The target is an HNH endonuclease signature motif containing protein: MSNRYIPAEIRRNLRQEARFGCVLCGSPIIEYHHIVPFHEIKKHIEEKMVVVCPEHHHRADCGEVPREVLYRAKKSPYNLKNEVISKDFFLRDYDHLKIKAGSNTFIRTPELIVVDGEPLLEIHKDEGIAKIDAKFYNRHNKLLAEIINNEWFAYRSSEFWDVQYSPGHLKINRSAGNILMDFKFHDDIVNLTARMYFNGHIIDLQPNQTVLGNNTISNSVIADCEAGIVLNYGHKK

The starting binder is a nanobody (VHH): QVQLVESGGALVQPGGSLRLSCAASGFTLRDYYIRWYRQAPGKEREWVAGMKGRIGYTSYEDSVKGRFTISRDDARNTVYLQMNSLKPEDTAVYYCNVGSSTGYWGQGTQVTVSS

Predicted structure:
């Protein structure tokens, strides 16, 4: 009996070569397709595998997509020509949503974290439904990724090491072991882990500790405020 | 130094058009939320239009939808508000803003729609 579980390193390599989306249409909701069926060779050979969305995976399994087309798309994937990778997601009722940003919890607080007048993490109510906005900067105030009204955007020019999306979970790595953001949402709970910057100040949102510039703020519950954490440092020299 | 400078305000007749400009210096405009606000005499400042993020997601206040268009020229680090089919109720000082209410504001440019 062959092991059909695909090793994580192979899956990551395949995502990277595909530029984090279906090689045919760019969708970040992806599956790993064996161009030569696994039952024929009984091992995972990266050169014979490709990243596709569920729709194209089904069409390939049905024989509609020739192997040569898949190999060509593997070498020149759809996202090679596109600046942005994005997908919408859905949150639930605004009034009951709990947002754990690092080690602090925010409830019905529209501006969760504001630094030097820039709202880095926000939420608003749209017909009862929660809509989140978030911005992720590097040390030089370059916007690497963002969320706008429950749609995330990862920019190709940010040269991410890895971008992984599945329903309820977005994870973006800047480099091996360096997580820019890990965004999970399920029911009435959002968990955000992130390590980023704004105006040169670290914004480190971790489950057990939150560091904002020179301040450590952890284990707080902030409810029914207009703004949660507001810090004014000015641009770091 | 961070600076926003609005221009293009003028006196126009109803049904006319204007294009406002907001030139930014000291930062890269496309990496921020950019908003146009307006304030008529005796009224509170109200949001008119916005452009979010590098992707340039646009949104508009209901009364200006279809008449006003926000756009951005990244090479000139400038945002524009194209205002068509102007009405007397559009008379206001128009401001551009980056960030939240505590962010950066220009000094404004006067738009007057009058016969």
């Amino acid at each position: 009996m062959s092991n059909r579980y695909i090793p994580a390193e192979i899956r990551r390599n395949l995502r990277q070569e595909a530029r984090f989306g279906c090689v045919l249409c760019g969708s970040p909701i992806i599956e790993y397709h064996h161009i030569v069926p696994f039952h024929e060779i009984k091992k995972h050979i990266e050169e014979k595998m490709v990243v596709v969305c569920p729709e194209h995976h089904h069409r390939a399994d049905c024989g509609e997509v020739p192997r040569e087309v898949l190999y060509r798309a593997k070498k020149s994937p759809y996202n090679l020509k596109n600046e942005v990778i994005s997908k919408d997601f859905f949150l639930r009722d605004y009034d009951h949503l709990k947002i754990k940003a690092g080690s602090n919890t925010f409830i019905r607080t529209p501006e969760l974290i504001v630094v030097d007048g820039e709202p880095l993490l926000e939420i608003h109510k749209d017909e009862g439904i929660a809509k989140i906005d978030a911005k992720f900067y590097n040390r030089h105030n370059k916007l690497l990724a963002e969320i706008i009204n429950n749609e995330w955007f990862a920019y190709r020019s940010s040269e991410f090491w890895d971008v992984q999306y599945s329903p309820g979970h977005l994870k973006i790595n800047r480099s091996a072991g360096n997580i820019l953001m890990d965004f999970k949402f399920h029911d009435d709970i959002v968990n955000l882990t992130a390590r980023m910057y704004f105006n040169g100040h670290i914004i480190d949102l971790q489950p057990n500790q939150t560091v904002l510039g020179n301040n450590t703020i952890s284990n707080s519950v902030i409810a029914d405020c207009e703004a949660g954490i507001v810090l004014n440092y000015g641009h770091k020299k | 130094q961070v600076q926003l400078v609005e221009s293009g305000g003028a006196l126009v007749q109803p049904g006319g058009s204007l294009r406002l400009s907001c030139a930014a210096s000291g930062f890269t405009l496309r990496d921020y939320y950019i908003r146009w606000y307006r304030q008529a005499p005796g009224k509170e400042r109200e949001w008119v239009a916005g452009m979010k993020g590098r992707i340039g997601y646009t949104s508009y206040e209901d009364s200006v939808k279809g008449r006003f268009t926000i756009s951005r020229d990244d090479a000139r680090n400038t945002v524009y508000l194209q205002m068509n089919s102007l009405k007397p109720e559009d008379t206001a000082v128009y401001y551009c803003n980056v960030g939240s209410s505590t962010g950066y504001w220009g000094q404004g440019t006067q738009v007057t729609v009058s016969s």

The site consists mostly of target strands, with some adjoining loops. It combines acidic residues (Glu111, Asp116, Glu118, Glu122, Asp133, Glu146) with nonpolar and aromatic ones (Tyr137, Leu143, Ile148, Phe153, Tyr155, Phe198). The starting nanobody meets it through all three binding loops: Asp31 and Tyr32 in CDR1, Lys52, Arg54, Ile55 and Tyr57 in CDR2, and Ser100 in CDR3. Numbering runs sequentially along each chain and follows no antibody scheme.

All structures here are computed, so every effect on binding is a prediction, not a measurement.

## Variant 1: T102S

What happens when the binder's Thr102, in CDR3, loses a methyl group? With T102S, predicted binding is about the same. Both threonine and serine only graze the target's Gly117, so the methyl group appears to contribute little. The starting design stays in place.

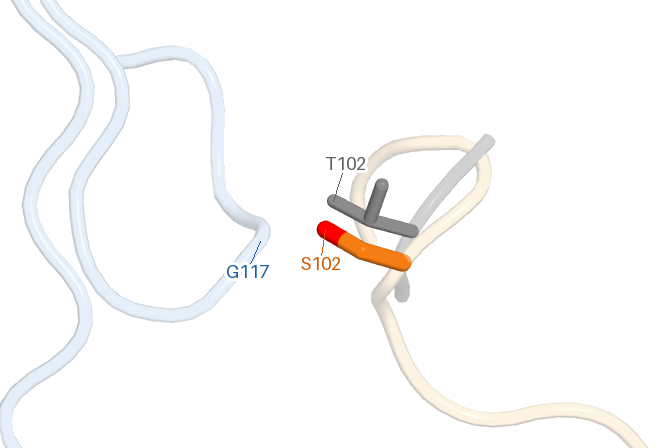
T102S beside the target's Gly117, with the old side chain in gray, the new one in orange and target residues in blue. The close-ups each come from a single predicted structure, whose polar contacts are dashed; the text follows the consensus of the predictions, so the two can differ.

## Variant 2: Y33K

How does lysine compare with the binder's Tyr33 in CDR1? The Y33K variant is predicted to bind much more tightly. Tyrosine makes only glancing contact with a largely acidic target patch that includes Glu118, Glu122 and Asp133. Lysine forms a salt bridge with Glu122, and this pairing of opposite charges probably drives the gain.

The pose also shifts, so other contacts may contribute. The binder's Lys52 gains a hydrogen bond to the target's Asn149, the backbone of its Asp31 switches from target Tyr137 to Lys135, and its Tyr32 loses a hydrogen bond to target Asn141. Y33K is carried forward.

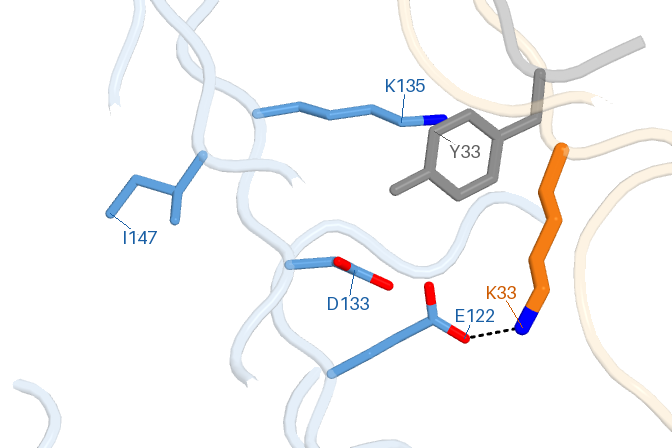
Y33K with the target's Glu122, Asp133, Lys135 and Ile147.

## Variant 3: R54L

What does leucine do in place of the binder's Arg54 in CDR2? Predicted binding is stronger with R54L than with Y33K alone. Both residues rest against the target's Leu143 and Tyr155 and make a backbone hydrogen bond to Glu146. Leucine may suit these neighbors because it covers them without bringing a charge along.

Elsewhere, the binder's Asp31 trades packing against target Leu143 for packing and a hydrogen bond with Tyr137. Binder Tyr32 gains a hydrogen bond to the backbone of target Asp116, while binder Ser101 loses one to target Glu226. The best design so far now carries Y33K and R54L.

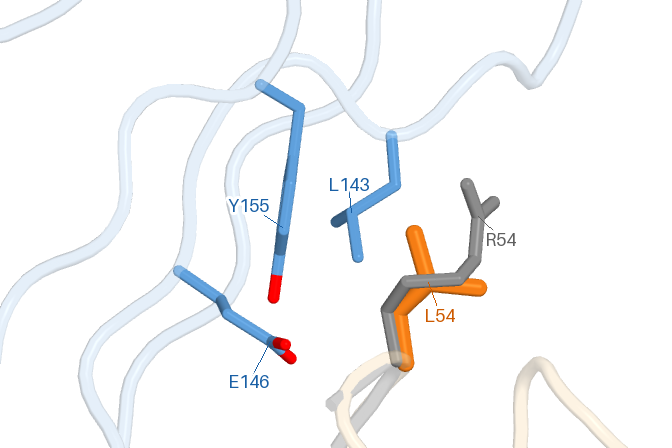
R54L with the target's Leu143, Glu146 and Tyr155.

## Variant 4: S100K

What if the binder's Ser100, in CDR3, becomes lysine? The S100K variant is predicted to bind much more weakly. Serine hydrogen-bonds to the target's Glu111, and its backbone pairs with that of Gly117. With lysine, the binder cannot be placed reliably, so there are no new contacts to interpret. The long side chain may lack room, despite the acidic residues nearby. Ser100 stays.

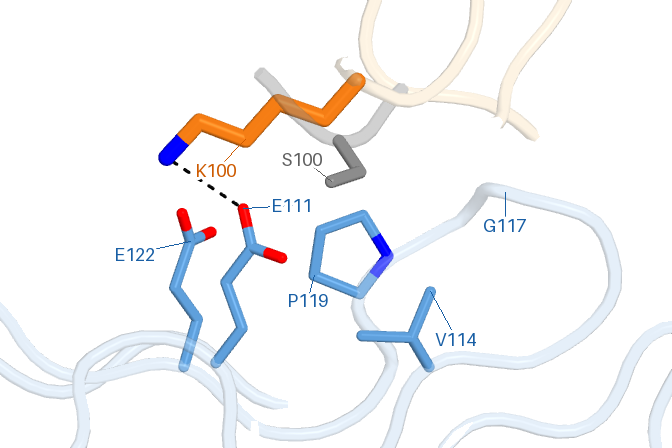
S100K among the target's Glu111, Val114, Gly117, Pro119 and Glu122.

## Variant 5: L54V

How does a shorter nonpolar side chain fare at binder position 54? L54V gives weaker predicted binding. Valine keeps the contact with the target's Leu143 and the backbone hydrogen bond to Glu146, but no longer reaches Tyr155. It plausibly fills this spot less well than leucine, which is retained.

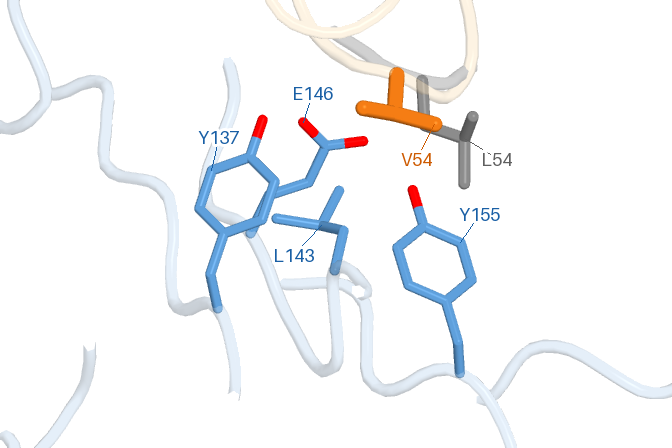
L54V with the target's Tyr137, Leu143, Glu146 and Tyr155.

## Variant 6: G53V

What follows from adding a side chain at the binder's Gly53 in CDR2? With G53V, predicted binding is far weaker. Glycine lightly brushes the target's Glu146 and Ile148, and the valine variant yields no trustworthy bound structure. The loop may depend on glycine's small size or on the backbone angles it allows. The mutation is dropped.

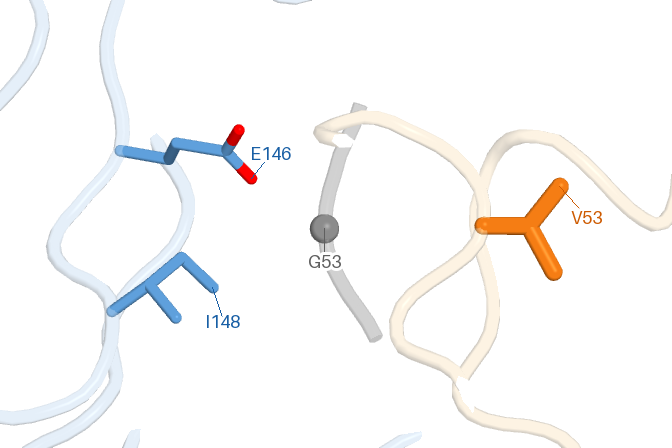
G53V laid onto the earlier design's pose, beside the target's Glu146 and Ile148.

## Variant 7: L54H

How does histidine compare with the binder's Leu54? The L54H variant is predicted to bind about as tightly as the best design so far. Like valine, histidine keeps the target's Leu143 and Glu146 as partners and loses Tyr155. That loss alone therefore cannot explain valine's result. Size or shape may matter, since valine is smaller than the other two and branches closer to the backbone. Leu54 remains.

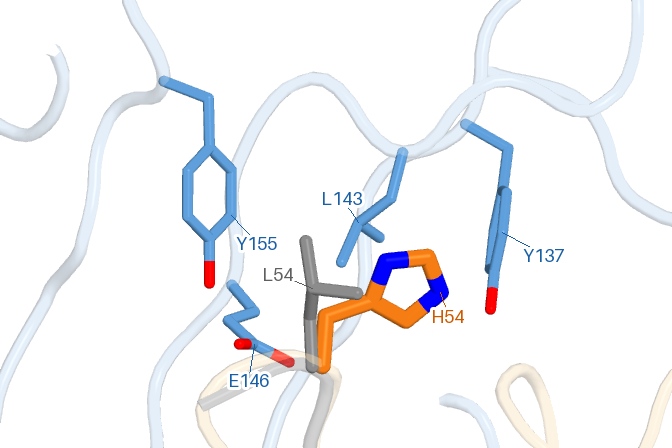
L54H with the target's Tyr137, Leu143, Glu146 and Tyr155.

## Variant 8: Y104F

What is the effect of removing the hydroxyl from the binder's Tyr104 in CDR3? Y104F leaves predicted binding essentially unchanged. Either ring just skims the target's Asp116, which suggests that the hydroxyl has little role at the interface. The mutation is not adopted.

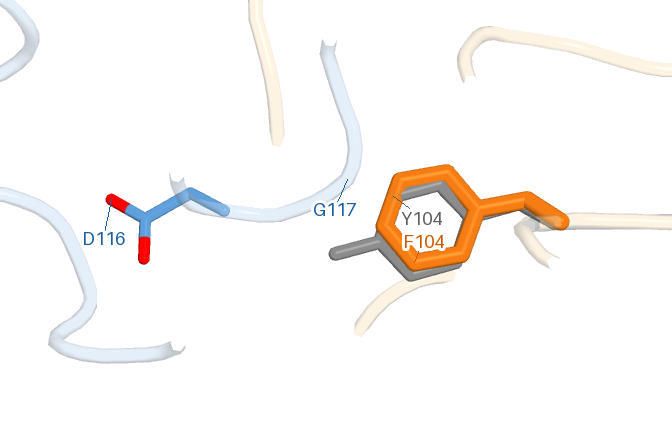
Y104F near the target's Asp116 and Gly117.

## Variant 9: S100H

What does histidine do in place of the binder's Ser100? Predicted binding is much weaker with S100H. Histidine preserves the hydrogen bonds to the target's Glu111 and Gly117, and adds packing against both and against Val114. Over in CDR2, however, the binder's Ile55 loses its backbone hydrogen bond to target Glu146.

The ring may nudge the nanobody out of position, so that extra local contact comes at a cost elsewhere. Serine is kept.

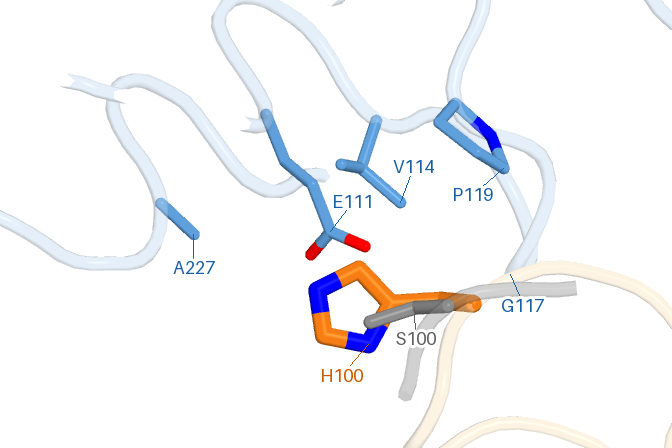
S100H among the target's Glu111, Val114, Gly117, Pro119 and Ala227.

## Variant 10: S100F

How does a nonpolar ring fare at the same binder position? The S100F variant is predicted to bind far more weakly, and its placement on the target is uncertain. Phenylalanine's side chain cannot hydrogen-bond to the target's Glu111, but histidine keeps that bond and also does poorly. Bulk is the likelier problem shared by lysine, histidine and phenylalanine. Ser100 again stays.

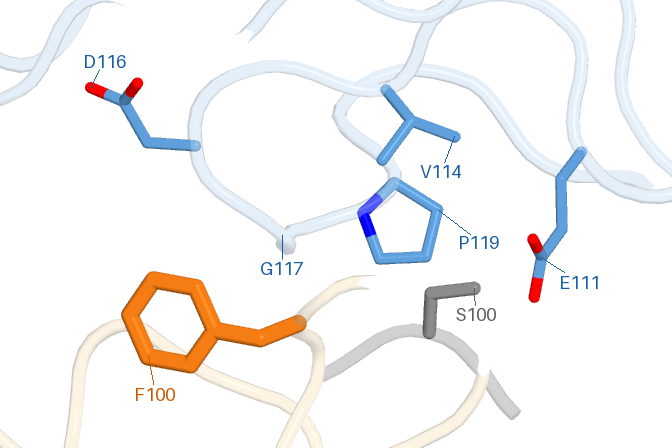
S100F laid onto the earlier design's pose, with the target's Glu111, Val114, Asp116, Gly117 and Pro119.

## Variant 11: D31I

What if the binder's Asp31, in CDR1, becomes isoleucine? D31I makes predicted binding much weaker. Aspartate hydrogen-bonds to the target's Tyr137 through its side chain and to Lys135 through its backbone. Isoleucine still lies against Tyr137 and Phe198 and also meets Asn141, but it has no polar group, and its backbone bond moves to Tyr137.

In CDR2, binder Leu54 loses its packing with target Leu143, and binder Ile55 loses its backbone bond to target Glu146. Aspartate's polar contacts thus seem to help seat both loops, and it is retained.

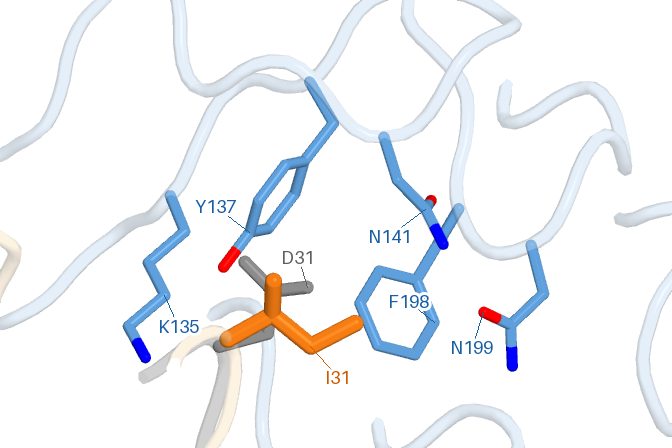
D31I with the target's Lys135, Tyr137, Asn141, Phe198 and Asn199.

## Variant 12: Y104W

What comes of a larger ring at the binder's Tyr104? With Y104W, predicted binding hardly changes. Tryptophan, like tyrosine, makes only marginal contact with the target's Asp116. This position appears to lie at the rim of the interface, where the choice of ring matters little. Tyr104 stays.

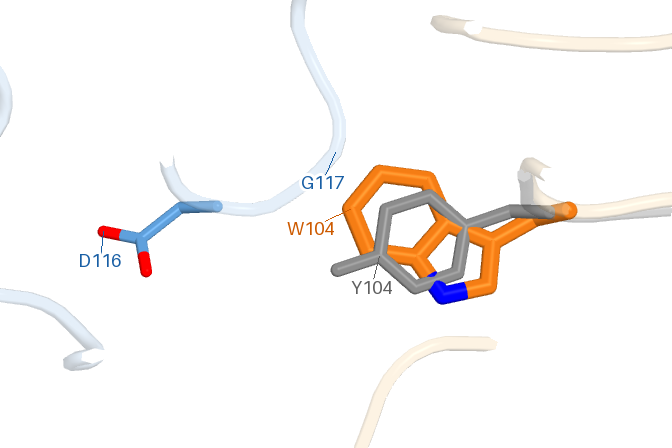
Y104W near the target's Asp116 and Gly117.

## Variant 13: G99H

How does histidine fare in place of the binder's Gly99 in CDR3? The G99H variant is predicted to bind much more weakly. Glycine sits in light contact with the target's Gly117, Glu118 and Pro119, whereas histidine gives no dependable model of the complex. A ring here might obstruct the close approach that lets binder Ser100 pair with the target's backbone. Glycine is kept.

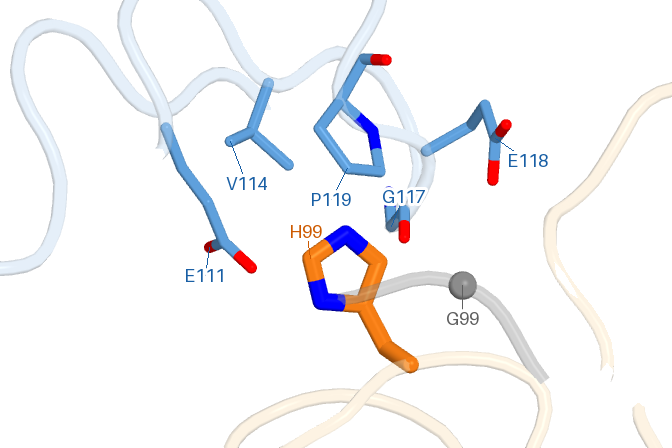
G99H laid onto the earlier design's pose, with the target's Glu111, Val114, Gly117, Glu118 and Pro119.

## Variant 14: Y32H

What happens when the binder's Tyr32, in CDR1, becomes histidine? Predicted binding stays about level with Y32H. Tyrosine lies against the target's Glu118 and Phe198 and hydrogen-bonds to the backbone of Asp116. Histidine keeps only the Glu118 contact, and binder Lys33 stops packing against target Pro119. The contacts do not explain why these losses cost so little. The best design so far is unchanged.

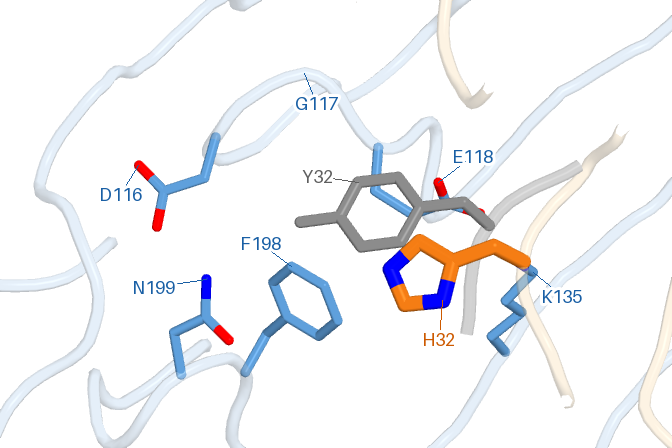
Y32H with the target's Asp116, Gly117, Glu118, Lys135, Phe198 and Asn199.

## Variant 15: G53Y

What does an aromatic side chain do at the binder's Gly53? G53Y leads to far weaker predicted binding. Where glycine only brushes the target's Glu146 and Ile148, tyrosine presses against Lys135 and Leu143. Meanwhile, binder Asp31 loses its hydrogen bond and packing with target Tyr137, and binder Lys52 loses its packing with target Ile148. Together with the valine result, this suggests that bulk here disturbs the surrounding fit. Gly53 remains.

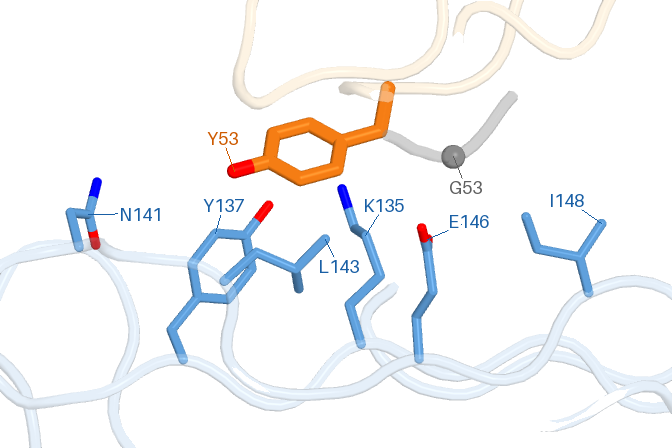
G53Y with the target's Lys135, Tyr137, Asn141, Leu143, Glu146 and Ile148.

## Variant 16: Y32R

How does arginine compare with the binder's Tyr32? The Y32R variant is predicted to bind more tightly. Arginine preserves the packing against the target's Glu118 and Phe198, and exchanges the hydrogen bond to Asp116 for a salt bridge with Glu118. Since the mostly uncharged histidine brings no gain, a positive charge within reach of Glu118 is the likely benefit.

Next door, binder Lys33 moves its packing from target Pro119 to Glu122. Binder Ser100 also loses its hydrogen bond to target Glu111, so that bond appears dispensable. Y32R is carried forward.

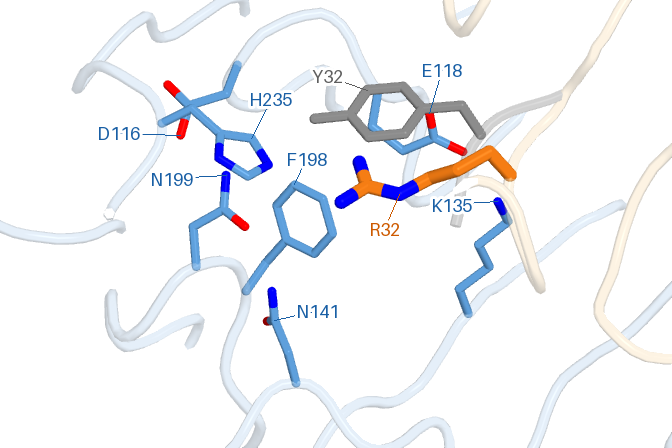
Y32R with the target's Asp116, Glu118, Lys135, Asn141, Phe198, Asn199 and His235.

## What the predictions favor

The best design overall combines Y32R, Y33K and R54L, and is predicted to bind much more tightly than the starting nanobody, with a confidently modeled interface. Its sequence is: QVQLVESGGALVQPGGSLRLSCAASGFTLRDRKIRWYRQAPGKEREWVAGMKGLIGYTSYEDSVKGRFTISRDDARNTVYLQMNSLKPEDTAVYYCNVGSSTGYWGQGTQVTVSS

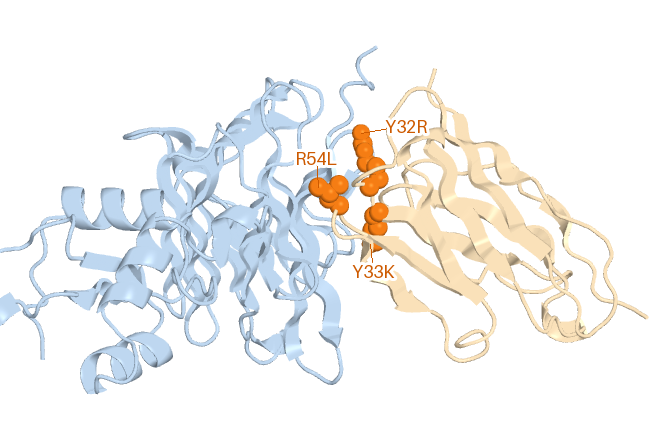
The whole final complex, with the target in pale blue, the binder in pale orange and the side chains of Y32R, Y33K and R54L as orange spheres.

In CDR1, the predictions favor long, positively charged side chains at binder positions 32 and 33, where arginine pairs with the target's Glu118 and lysine with its Glu122. Beside them, they favor keeping Asp31, which hydrogen-bonds to the target's Lys135 and Tyr137.

In CDR2, they favor leucine at position 54 against the target's Leu143 and Tyr155, with histidine about as good. The binder's Lys52, Ile55 and Tyr57 also carry the modeled interface, although no variant tests them. They gather around target Ile148, with the lysine forming a salt bridge to Asp133, the isoleucine contacting Phe153 and the tyrosine hydrogen-bonding to Asn149. Backbone hydrogen bonds link binder positions 54 and 55 to target Glu146, and position 100 to target Gly117.

The predictions argue against larger side chains at the binder's Gly53, Gly99 and Ser100, against isoleucine at 31 and against valine at 54. Conservative mutations at 102 and 104 make little difference. The favored binder places positive charge where it can reach an acidic partner, covers the nonpolar patch, and stays small at positions 53, 99 and 100.